Researcher: The target is a bacterial enzyme, 3-sulfinopropanoyl-CoA desulfinase, or possibly one domain of it.

Target sequence: MLGGLELGRINVAARGAGIAEGALKMAVDYAQERETFGQPISQHQAVQLKLANMATRVEASKLLVGSAANKFDSGERCDMEAGMAKYFASEAGVFCSQEAMRIFGGYSYSTEYEIERFYRDAMLMCIGEGTNELQQLIIAKQLLERNKG

Starting minibinder: MVKRLRIGDYRVQILKEDDGDIDALVRPVDSSRISFVLEYNAETKEYTVYFPDASDDELIEEVKEIFRELLQ

Structure prediction before any mutation:
């Protein structure tokens, strides 16, 4: 009875977080192996900043998913939290796969095929279980309702 | 379809979509941290695992067996 929609959104959020971390891991591995100008590209600050932004979104996504899932398990109303997790994690999946593509720069055929799949899957997570715009409206409704007092 | 179950020290939360896609969110019973996510794509019939640890292999196979039952 409790929230088949919320559970679906939490699971989609978990997939989005997974895609984001997968993209990050591929980018980290590649950056440590690929060399330019006599050093791994992980030593270039521009790459380091991209990896840092990706890692932060991955961690935030995992925390939001876990928090929403715990709230669902307790039987508490969690439509706002599920919406937050789904919205943020699906966007993180898109962001991280795009940044990984930029780090690869077209120089790794095997990672490019896999990262293109991640990107397509992340885009599907933005649509599935209600669009991200719908999640934003759900979040706003609950935020306003919870602050009426 | 949603399904929630326990396997040992883990909580397993499964969603099966109308198109046949299935995913599972797996977390320890005493933590909100994600152990892994298992995805089955009904179109390609492929499994994808996100966040896996080397110690998760047996649990991943147990969850795959549950997916196979749901697909029958």
């Amino acid at each position: 009875m409790l929230g088949g929609l919320e559970l679906g959104r939490i699971n989609v959020a978990a997939r989005g977080a997974g895609i984001a971390e997968g993209a990050l891991k591929m980018a980290v591995d590649y950056a440590q192996e690929r060399e330019t100008f006599g050093q791994p590209i992980s030593q270039h600050q521009a790459v380091q900043l991209k990896l840092a932004n990706m890692a932060t979104r991955v961690e935030a996504s995992k925390l939001l998913v876990g928090s929403a899932a715990n709230k669902f398990d307790s039987g508490e109303r969690c439509d706002m939290e599920a919406g937050m997790a789904k919205y943020f994690a699906s966007e993180a999946g898109v962001f991280c796969s795009q940044e990984a593509m930029r780090i690869f720069g077209g120089y790794s055929y095997s990672t490019e095929y896999e990262i293109e799949r991640f990107y397509r899957d992340a885009m599907l997570m933005c649509i599935g279980e209600g669009t991200n715009e719908l999640q934003q409206l759900i979040i706003a409704k609950q935020l306003l309702e919870r602050n009426k007092g | 379809m949603v399904k929630r179950l326990r396997i040992g020290d883990y909580r397993v939360q499964i969603l099966k979509e109308d198109d046949g896609d299935i995913d599972a969110l797996v977390r320890p019973v005493d933590s909100s941290r994600i152990s892994f996510v298992l995805e089955y794509n009904a179109e390609t019939k492929e499994y994808t695992v996100y966040f896996p640890d080397a110690s998760d292999d047996e649990l991943i196979e147990e969850v795959k067996e549950i997916f196979r039952e749901l697909l029958q």

What is the site like?

Modeller: It is helical, with small or nonpolar target residues such as Leu7, Ala14, Gly18 and Val65 among polar ones such as Asn11, Arg15 and Asp73. The binder meets it with strands and loops. However plausible, all structures and binding effects here are computed, not measured.

Researcher: Is the binder variant p.Arg11Val/p.Ala24Lys predicted to improve on the start?

Modeller: No, it is a large step backward, with no reliable pose. Binder Arg11 hydrogen-bonds to target Asn70 and pairs with Asp73, which valine cannot do. Binder Ala24 has no steady contact, but either swap could be responsible.

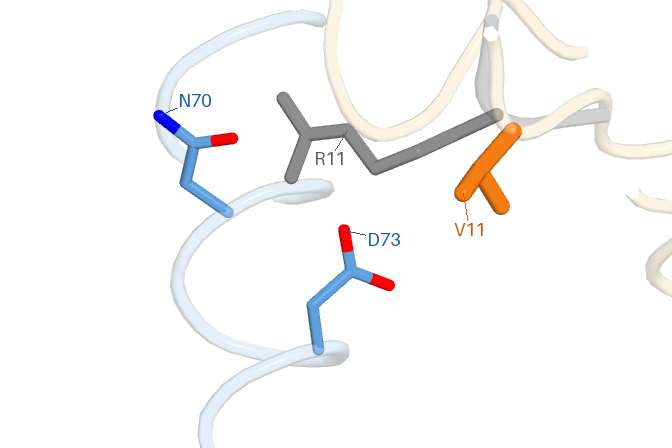
p.Arg11Val overlaid on the earlier pose near target Asn70 and Asp73, with the old side chain gray, the new orange and target residues blue. Throughout, dashed lines are the polar contacts of just the one model drawn; the text goes by what most predictions agree on, which may be fewer bonds.

Researcher: Could p.Arg4Ser/p.Gln13Phe weaken the interaction?

Modeller: Yes, probably severely; the placement becomes uncertain. Serine lacks the reach and charge that binder Arg4 uses at target Phe72 and Asp73, and phenylalanine cannot reproduce binder Gln13's side-chain hydrogen bonding to target Asn11.

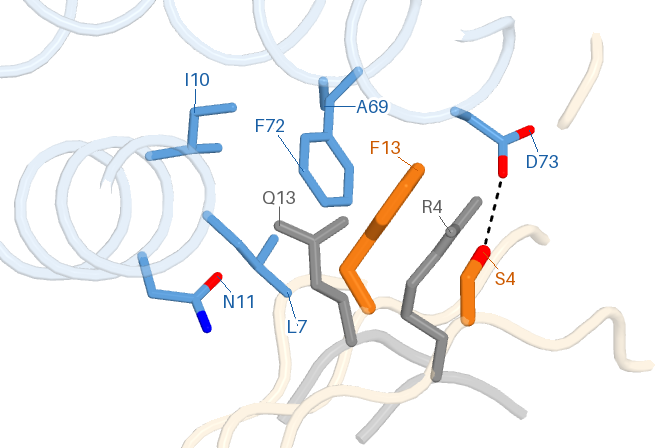
p.Arg4Ser/p.Gln13Phe near target Leu7, Asn11, Phe72 and Asp73.

Researcher: Is p.Arg4Trp/p.Asp23Gln/p.Ser32Glu likely to make the binder stickier?

Modeller: No, likely far less sticky, with no convincing complex. The swaps remove the charges that pair binder Arg4 with target Asp73 and binder Asp23 with target Arg15. Glutamate might also crowd target Gly66, where binder Ser32 rests.

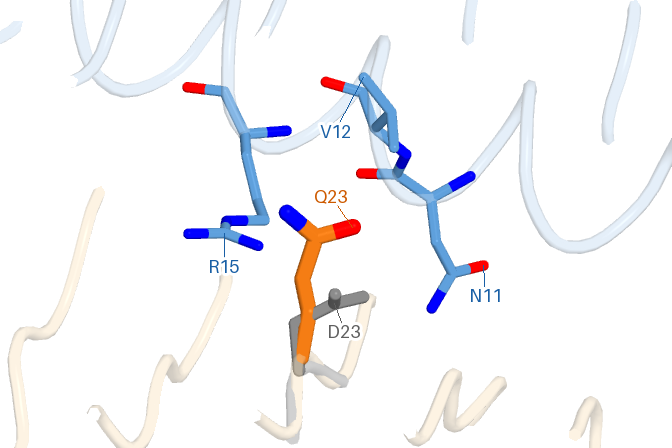
p.Asp23Gln overlaid on the earlier pose near target Asn11 and Arg15.

Researcher: Would p.Gln13Glu/p.Leu25Val be expected to raise or lower binding?

Modeller: Lower it sharply, and no clear pose emerges. Glutamate replaces a neutral amide beside target Asn11, while valine may fall short of target Ala14 and Val65, which binder Leu25 touches.

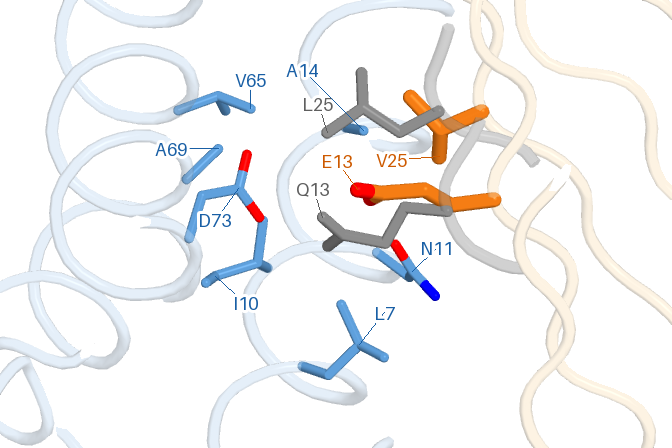
p.Gln13Glu/p.Leu25Val near target Asn11, Ala14 and Val65.

Researcher: Does p.Arg11Lys/p.Gln13Asn/p.Arg33Glu leave affinity intact?

Modeller: Predicted affinity actually increases, making this the working design. Binder Lys11 gives up the hydrogen bond to target Asn70 but keeps the Asp73 salt bridge and packs against that residue. Binder Asn13 retains target Leu7 and a backbone hydrogen bond with Asn11, losing the other bond. Binder loop position 33 has no steady contact either way. Preserving charge and amide chemistry may help, but the contacts don't explain the gain.

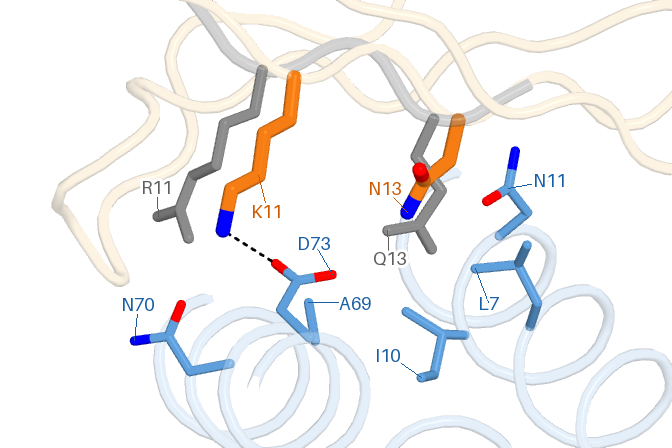
p.Arg11Lys/p.Gln13Asn near target Leu7, Asn11, Asn70 and Asp73.

Researcher: Weaker or stronger with p.Asp23Ser/p.Lys45Gly/p.Ser55Ala?

Modeller: Neither, by prediction, so the working design stays. Binder position 23 keeps its backbone hydrogen bond with target Asn11 and loses a second bond, apparently at little cost. Binder positions 45 and 55 make no lasting contact before or after.

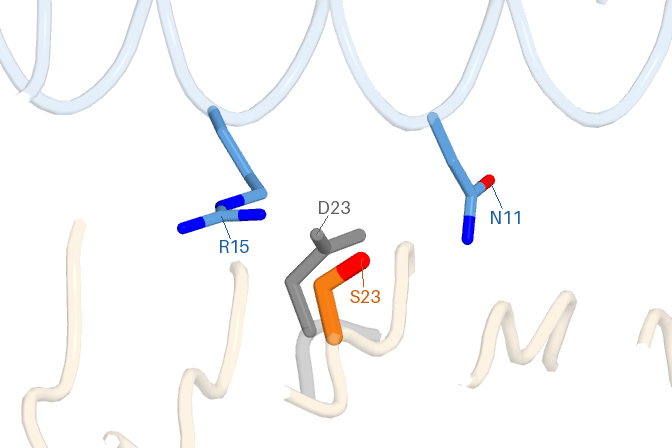
p.Asp23Ser near target Asn11 and Arg15.

Researcher: Is p.Asn13Thr predicted to improve on the working design?

Modeller: No, it is a step backward. Binder Thr13 adds a hydrogen bond to target Asn11 but loses the packing against Leu7. That suggests covering the leucine is worth more here than an extra polar contact.

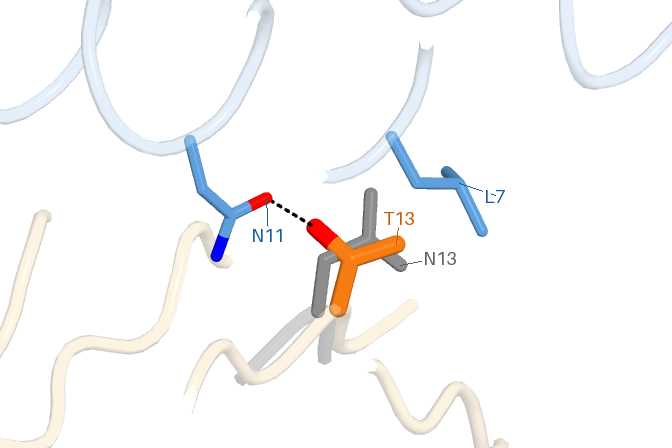
p.Asn13Thr near target Leu7 and Asn11.

Researcher: Could p.Asp21Glu/p.Ser32His/p.Val37Tyr weaken the interaction?

Modeller: Yes, likely by a lot, leaving no dependable pose. Glutamate retains the charge that pairs binder Asp21 with target Arg15. However, binder Ser32 and Val37 lie against target Gly66 and Ala14, where rings may not fit.

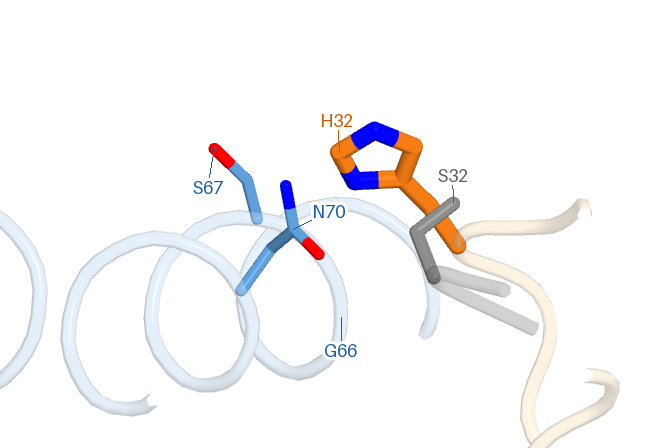
p.Ser32His near target Gly66, Ser67 and Asn70.

Researcher: Is p.Ile14Tyr likely to make it stickier?

Modeller: No, likely much less sticky, with the docking unresolved. Binder Ile14 only grazes target Asn11. Strand side chains alternate faces, and its neighbours face the target, so it may support the binder's own core.

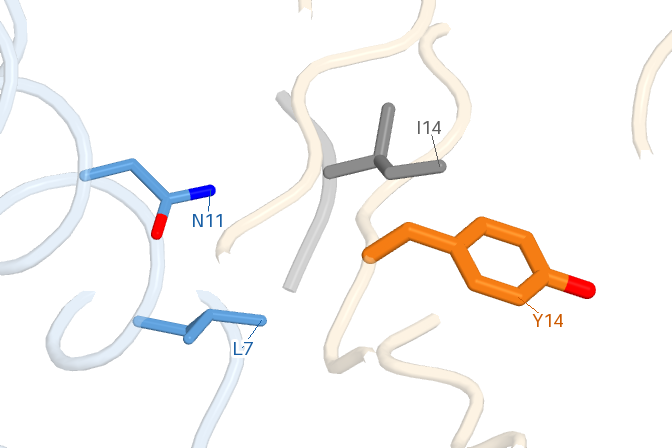
p.Ile14Tyr near target Leu7 and Asn11.

Researcher: Should p.Ile14Lys/p.Ile34Val/p.Phe51Asn raise or lower binding?

Modeller: Lower it greatly, most likely; no pose is trustworthy. Besides charging binder position 14, this shortens binder Ile34, which touches target Lys62 and Val65. It also removes binder Phe51's ring from target Ala17, Gly18, Glu21 and Lys62.

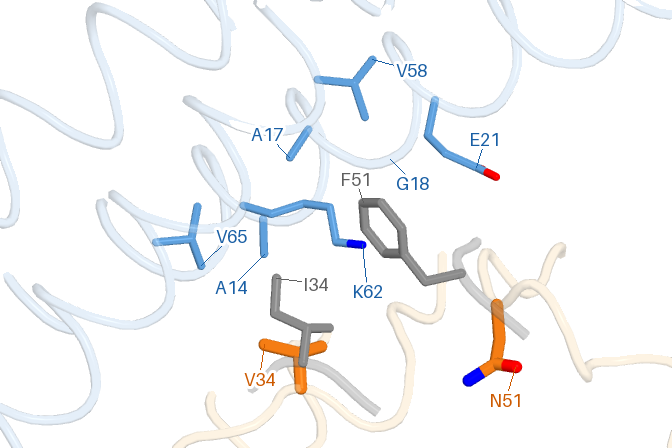
p.Ile34Val/p.Phe51Asn overlaid on the earlier pose near target Ala17, Gly18, Glu21, Lys62 and Val65.

Researcher: Does p.Ala24Leu leave affinity intact?

Modeller: No, predicted affinity drops steeply and the pose becomes doubtful. Binder Ala24 hardly reaches target Asn11, so contacts explain little. Given the earlier lysine variant too, this strand position may lack room for a larger side chain.

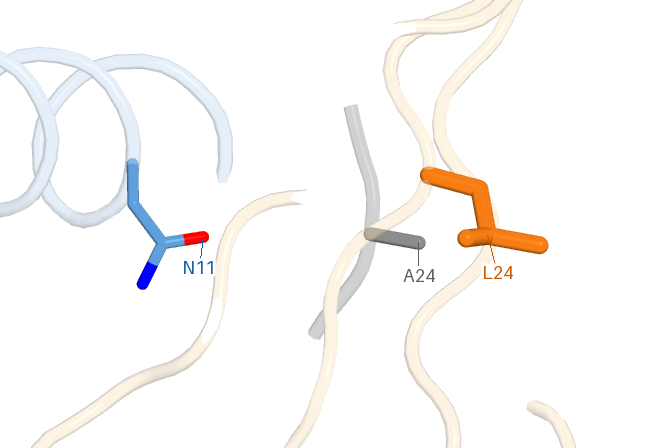
p.Ala24Leu near target Asn11.

Researcher: Weaker or stronger with p.Val12Ile/p.Asp23Ser/p.Ile34Pro?

Modeller: Weaker, as modelled. Binder position 12 stays off the interface, and Ser23 keeps both bonds to target Asn11. Binder Pro34 only brushes target Lys62 and Val65, while binder Glu33 ends up near the like-charged target Glu59. Lost packing and repulsion could both contribute.

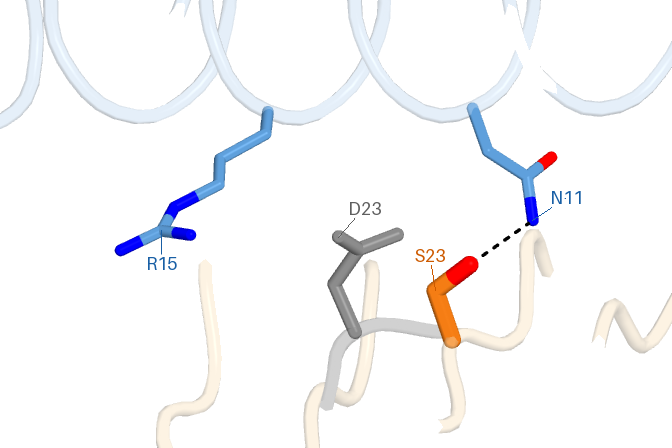
p.Asp23Ser near target Asn11 and Arg15.

Researcher: Is p.Leu25Ile/p.Phe51Trp a predicted improvement?

Modeller: No, a major step backward, without a credible pose. Both swaps stay hydrophobic, so shape may matter: isoleucine branches differently beside target Ala14 and Val65, and tryptophan needs more room over target Ala17 and Gly18.

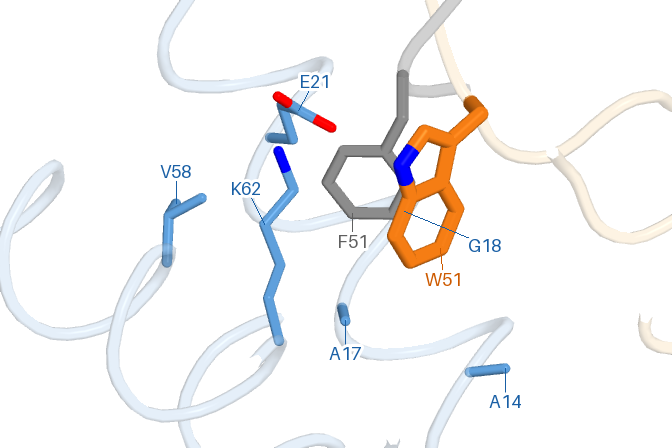
p.Phe51Trp near target Ala17, Gly18, Glu21 and Lys62.

Researcher: Could p.Leu25Met/p.Arg27Pro weaken the interaction?

Modeller: Yes, probably drastically; the binder finds no clear placement. Binder Arg27 touches target Ala69, hydrogen-bonds to Asn70 and pairs with Asp73. Proline lacks that chemistry and may distort the strand, obscuring methionine's own effect at target Ala14 and Val65.

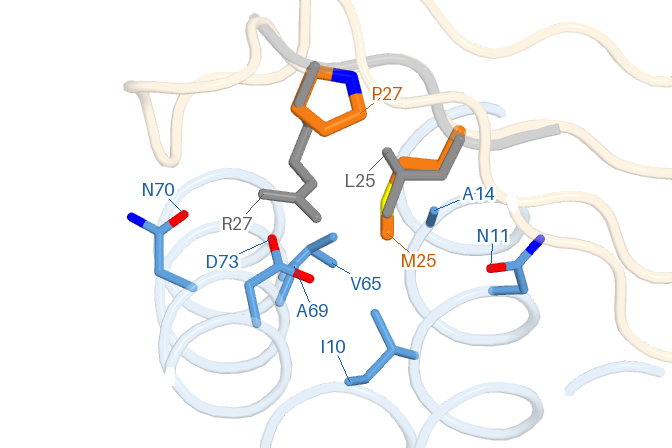
p.Leu25Met/p.Arg27Pro overlaid on the earlier pose near target Ala14, Val65, Asn70 and Asp73.

Researcher: Is p.Ile14Ser/p.Ser31Thr/p.Thr48Asp likely to make it stickier?

Modeller: No, likely far less sticky, with no settled pose. The original binder residues only skim target Asn11, Asn70 and Arg117, respectively. Losing Ile14's hydrophobic support would fit the tyrosine and lysine results, though it isn't isolated here.

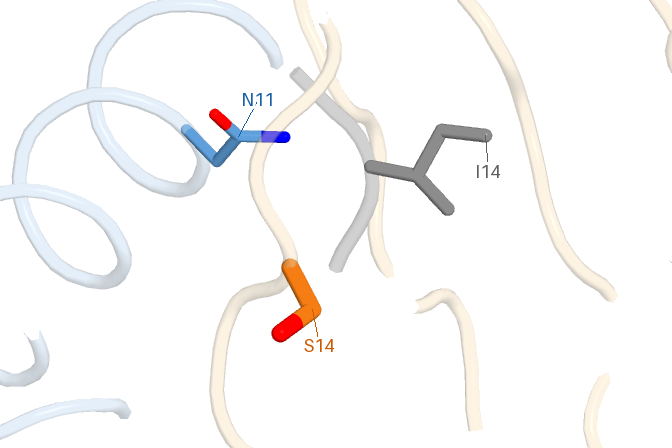
p.Ile14Ser overlaid on the earlier pose near target Asn11.

Researcher: Would p.Lys16Leu be expected to raise or lower binding?

Modeller: Neither, and the working design stands. Neither side chain at this binder strand position steadily touches the target, so the charge seems dispensable.

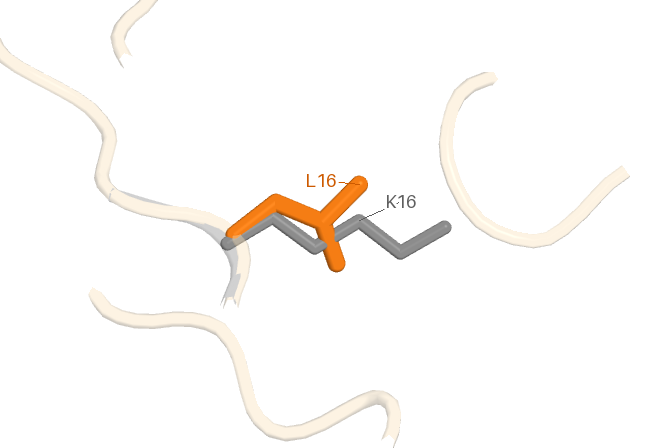
p.Lys16Leu, with the old binder overlaid on the new pose and no target residue close enough to draw.

Researcher: Does p.Ala24Arg/p.Ile34Val/p.Glu39Pro leave affinity intact?

Modeller: No, predicted affinity falls heavily, and no pose is reliable. Binder position 24 is enlarged again, and Ile34 is trimmed beside target Lys62 and Val65. Proline removes binder Glu39's repulsive approach to target Asp121, but also its salt bridge with Arg15, and suits strands poorly.

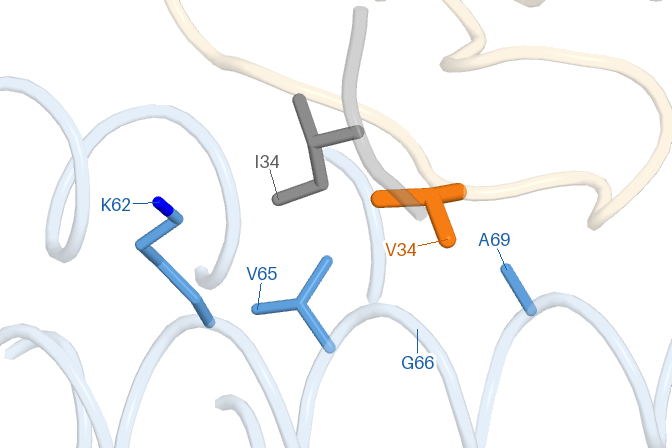
p.Ile34Val overlaid on the earlier pose near target Lys62 and Val65.

Researcher: Weaker or stronger with p.Asp23Ser/p.Val37Leu?

Modeller: Stronger, by prediction, and it becomes the working design. Binder Val37 touches only target Ala14, whereas Leu37 spans Asn11, Ala14 and Arg15. Binder Ser23 trades the backbone bond with target Asn11 for packing and keeps the other hydrogen bond. Leucine's reach is a plausible cause, since earlier Ser23 variants bring no gain, but the two may cooperate.

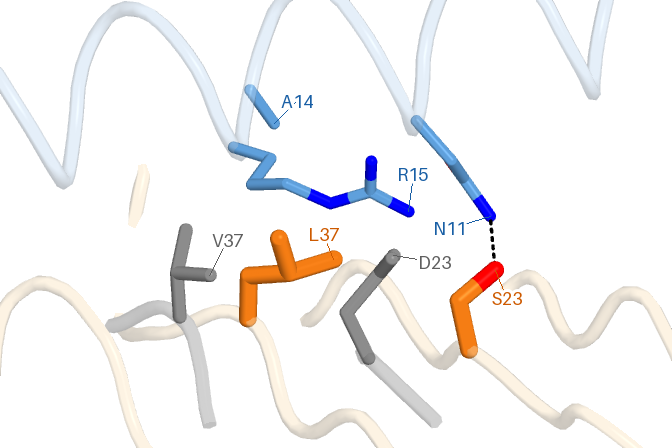
p.Asp23Ser/p.Val37Leu near target Asn11, Ala14 and Arg15.

Researcher: Is p.Val63Leu predicted to improve on the working design?

Modeller: Yes, and it is carried forward. Neither residue at this position in the binder's helix steadily touches the target, and binder Lys11 even loses its salt bridge with target Asp73. The contacts don't explain the gain; better internal packing is one possibility.

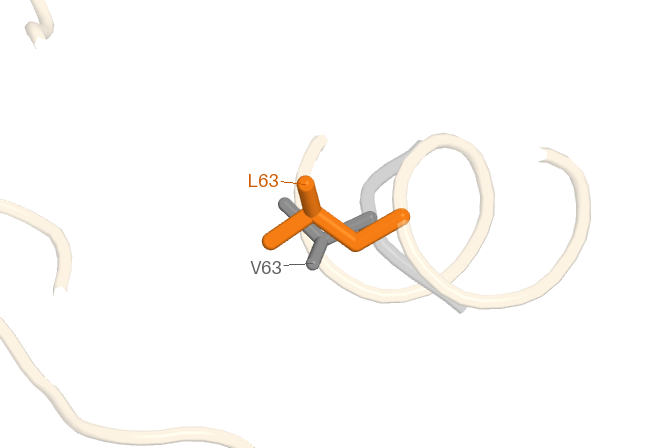
p.Val63Leu, with no target residue close enough to draw.

Researcher: Which design is best overall?

Modeller: The one carrying p.Arg11Lys/p.Gln13Asn/p.Asp23Ser/p.Arg33Glu/p.Val37Leu/p.Val63Leu. It is predicted to bind far better than the start, with a confidently modelled interface.

Final sequence: MVKRLRIGDYKVNILKEDDGDISALVRPVDSSEISFLLEYNAETKEYTVYFPDASDDELIEELKEIFRELLQ

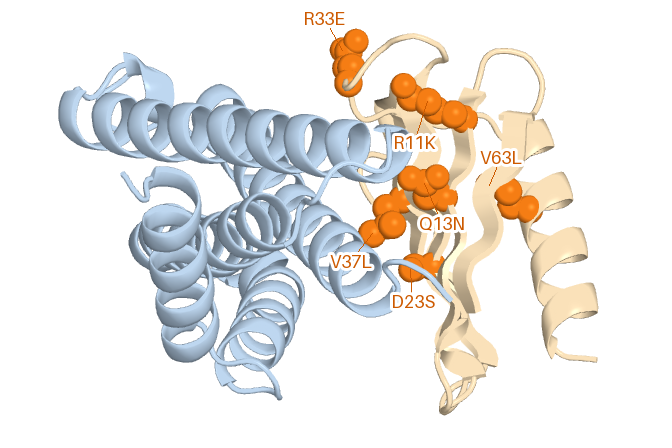
The final complex, with the target pale blue, the binder pale orange and side chains that differ from the start as orange spheres.

Researcher: What does this target want from a binder?

Modeller: The predictions favor well-fitted hydrophobic side chains along its helices. Binder Leu37 covers target Asn11, Ala14 and Arg15, binder Tyr50 and Phe51 lie around target Gly18, and binder Ile34 meets target Val65. Binder Val2, Asn13 and Leu15 share target Leu7.

They also favor complementary charges: binder Arg4 and Arg27 for target Asp73, binder Glu39 for target Arg15, and binder Asp53 for target Lys25. Small polar residues suit the close approaches, with binder Asn13 now hydrogen-bonding to target Asp73, binder Ser23 to target Asn11, and binder Ser32 resting on target Gly66.

Within the binder, they favor keeping Ile14 and Ala24, using leucine at 63 and avoiding threonine at 13. On weaker evidence from combined swaps, they disfavor replacing Leu25 or Phe51, bulk at 32, a ring at 37, and proline at 27, 34 or 39.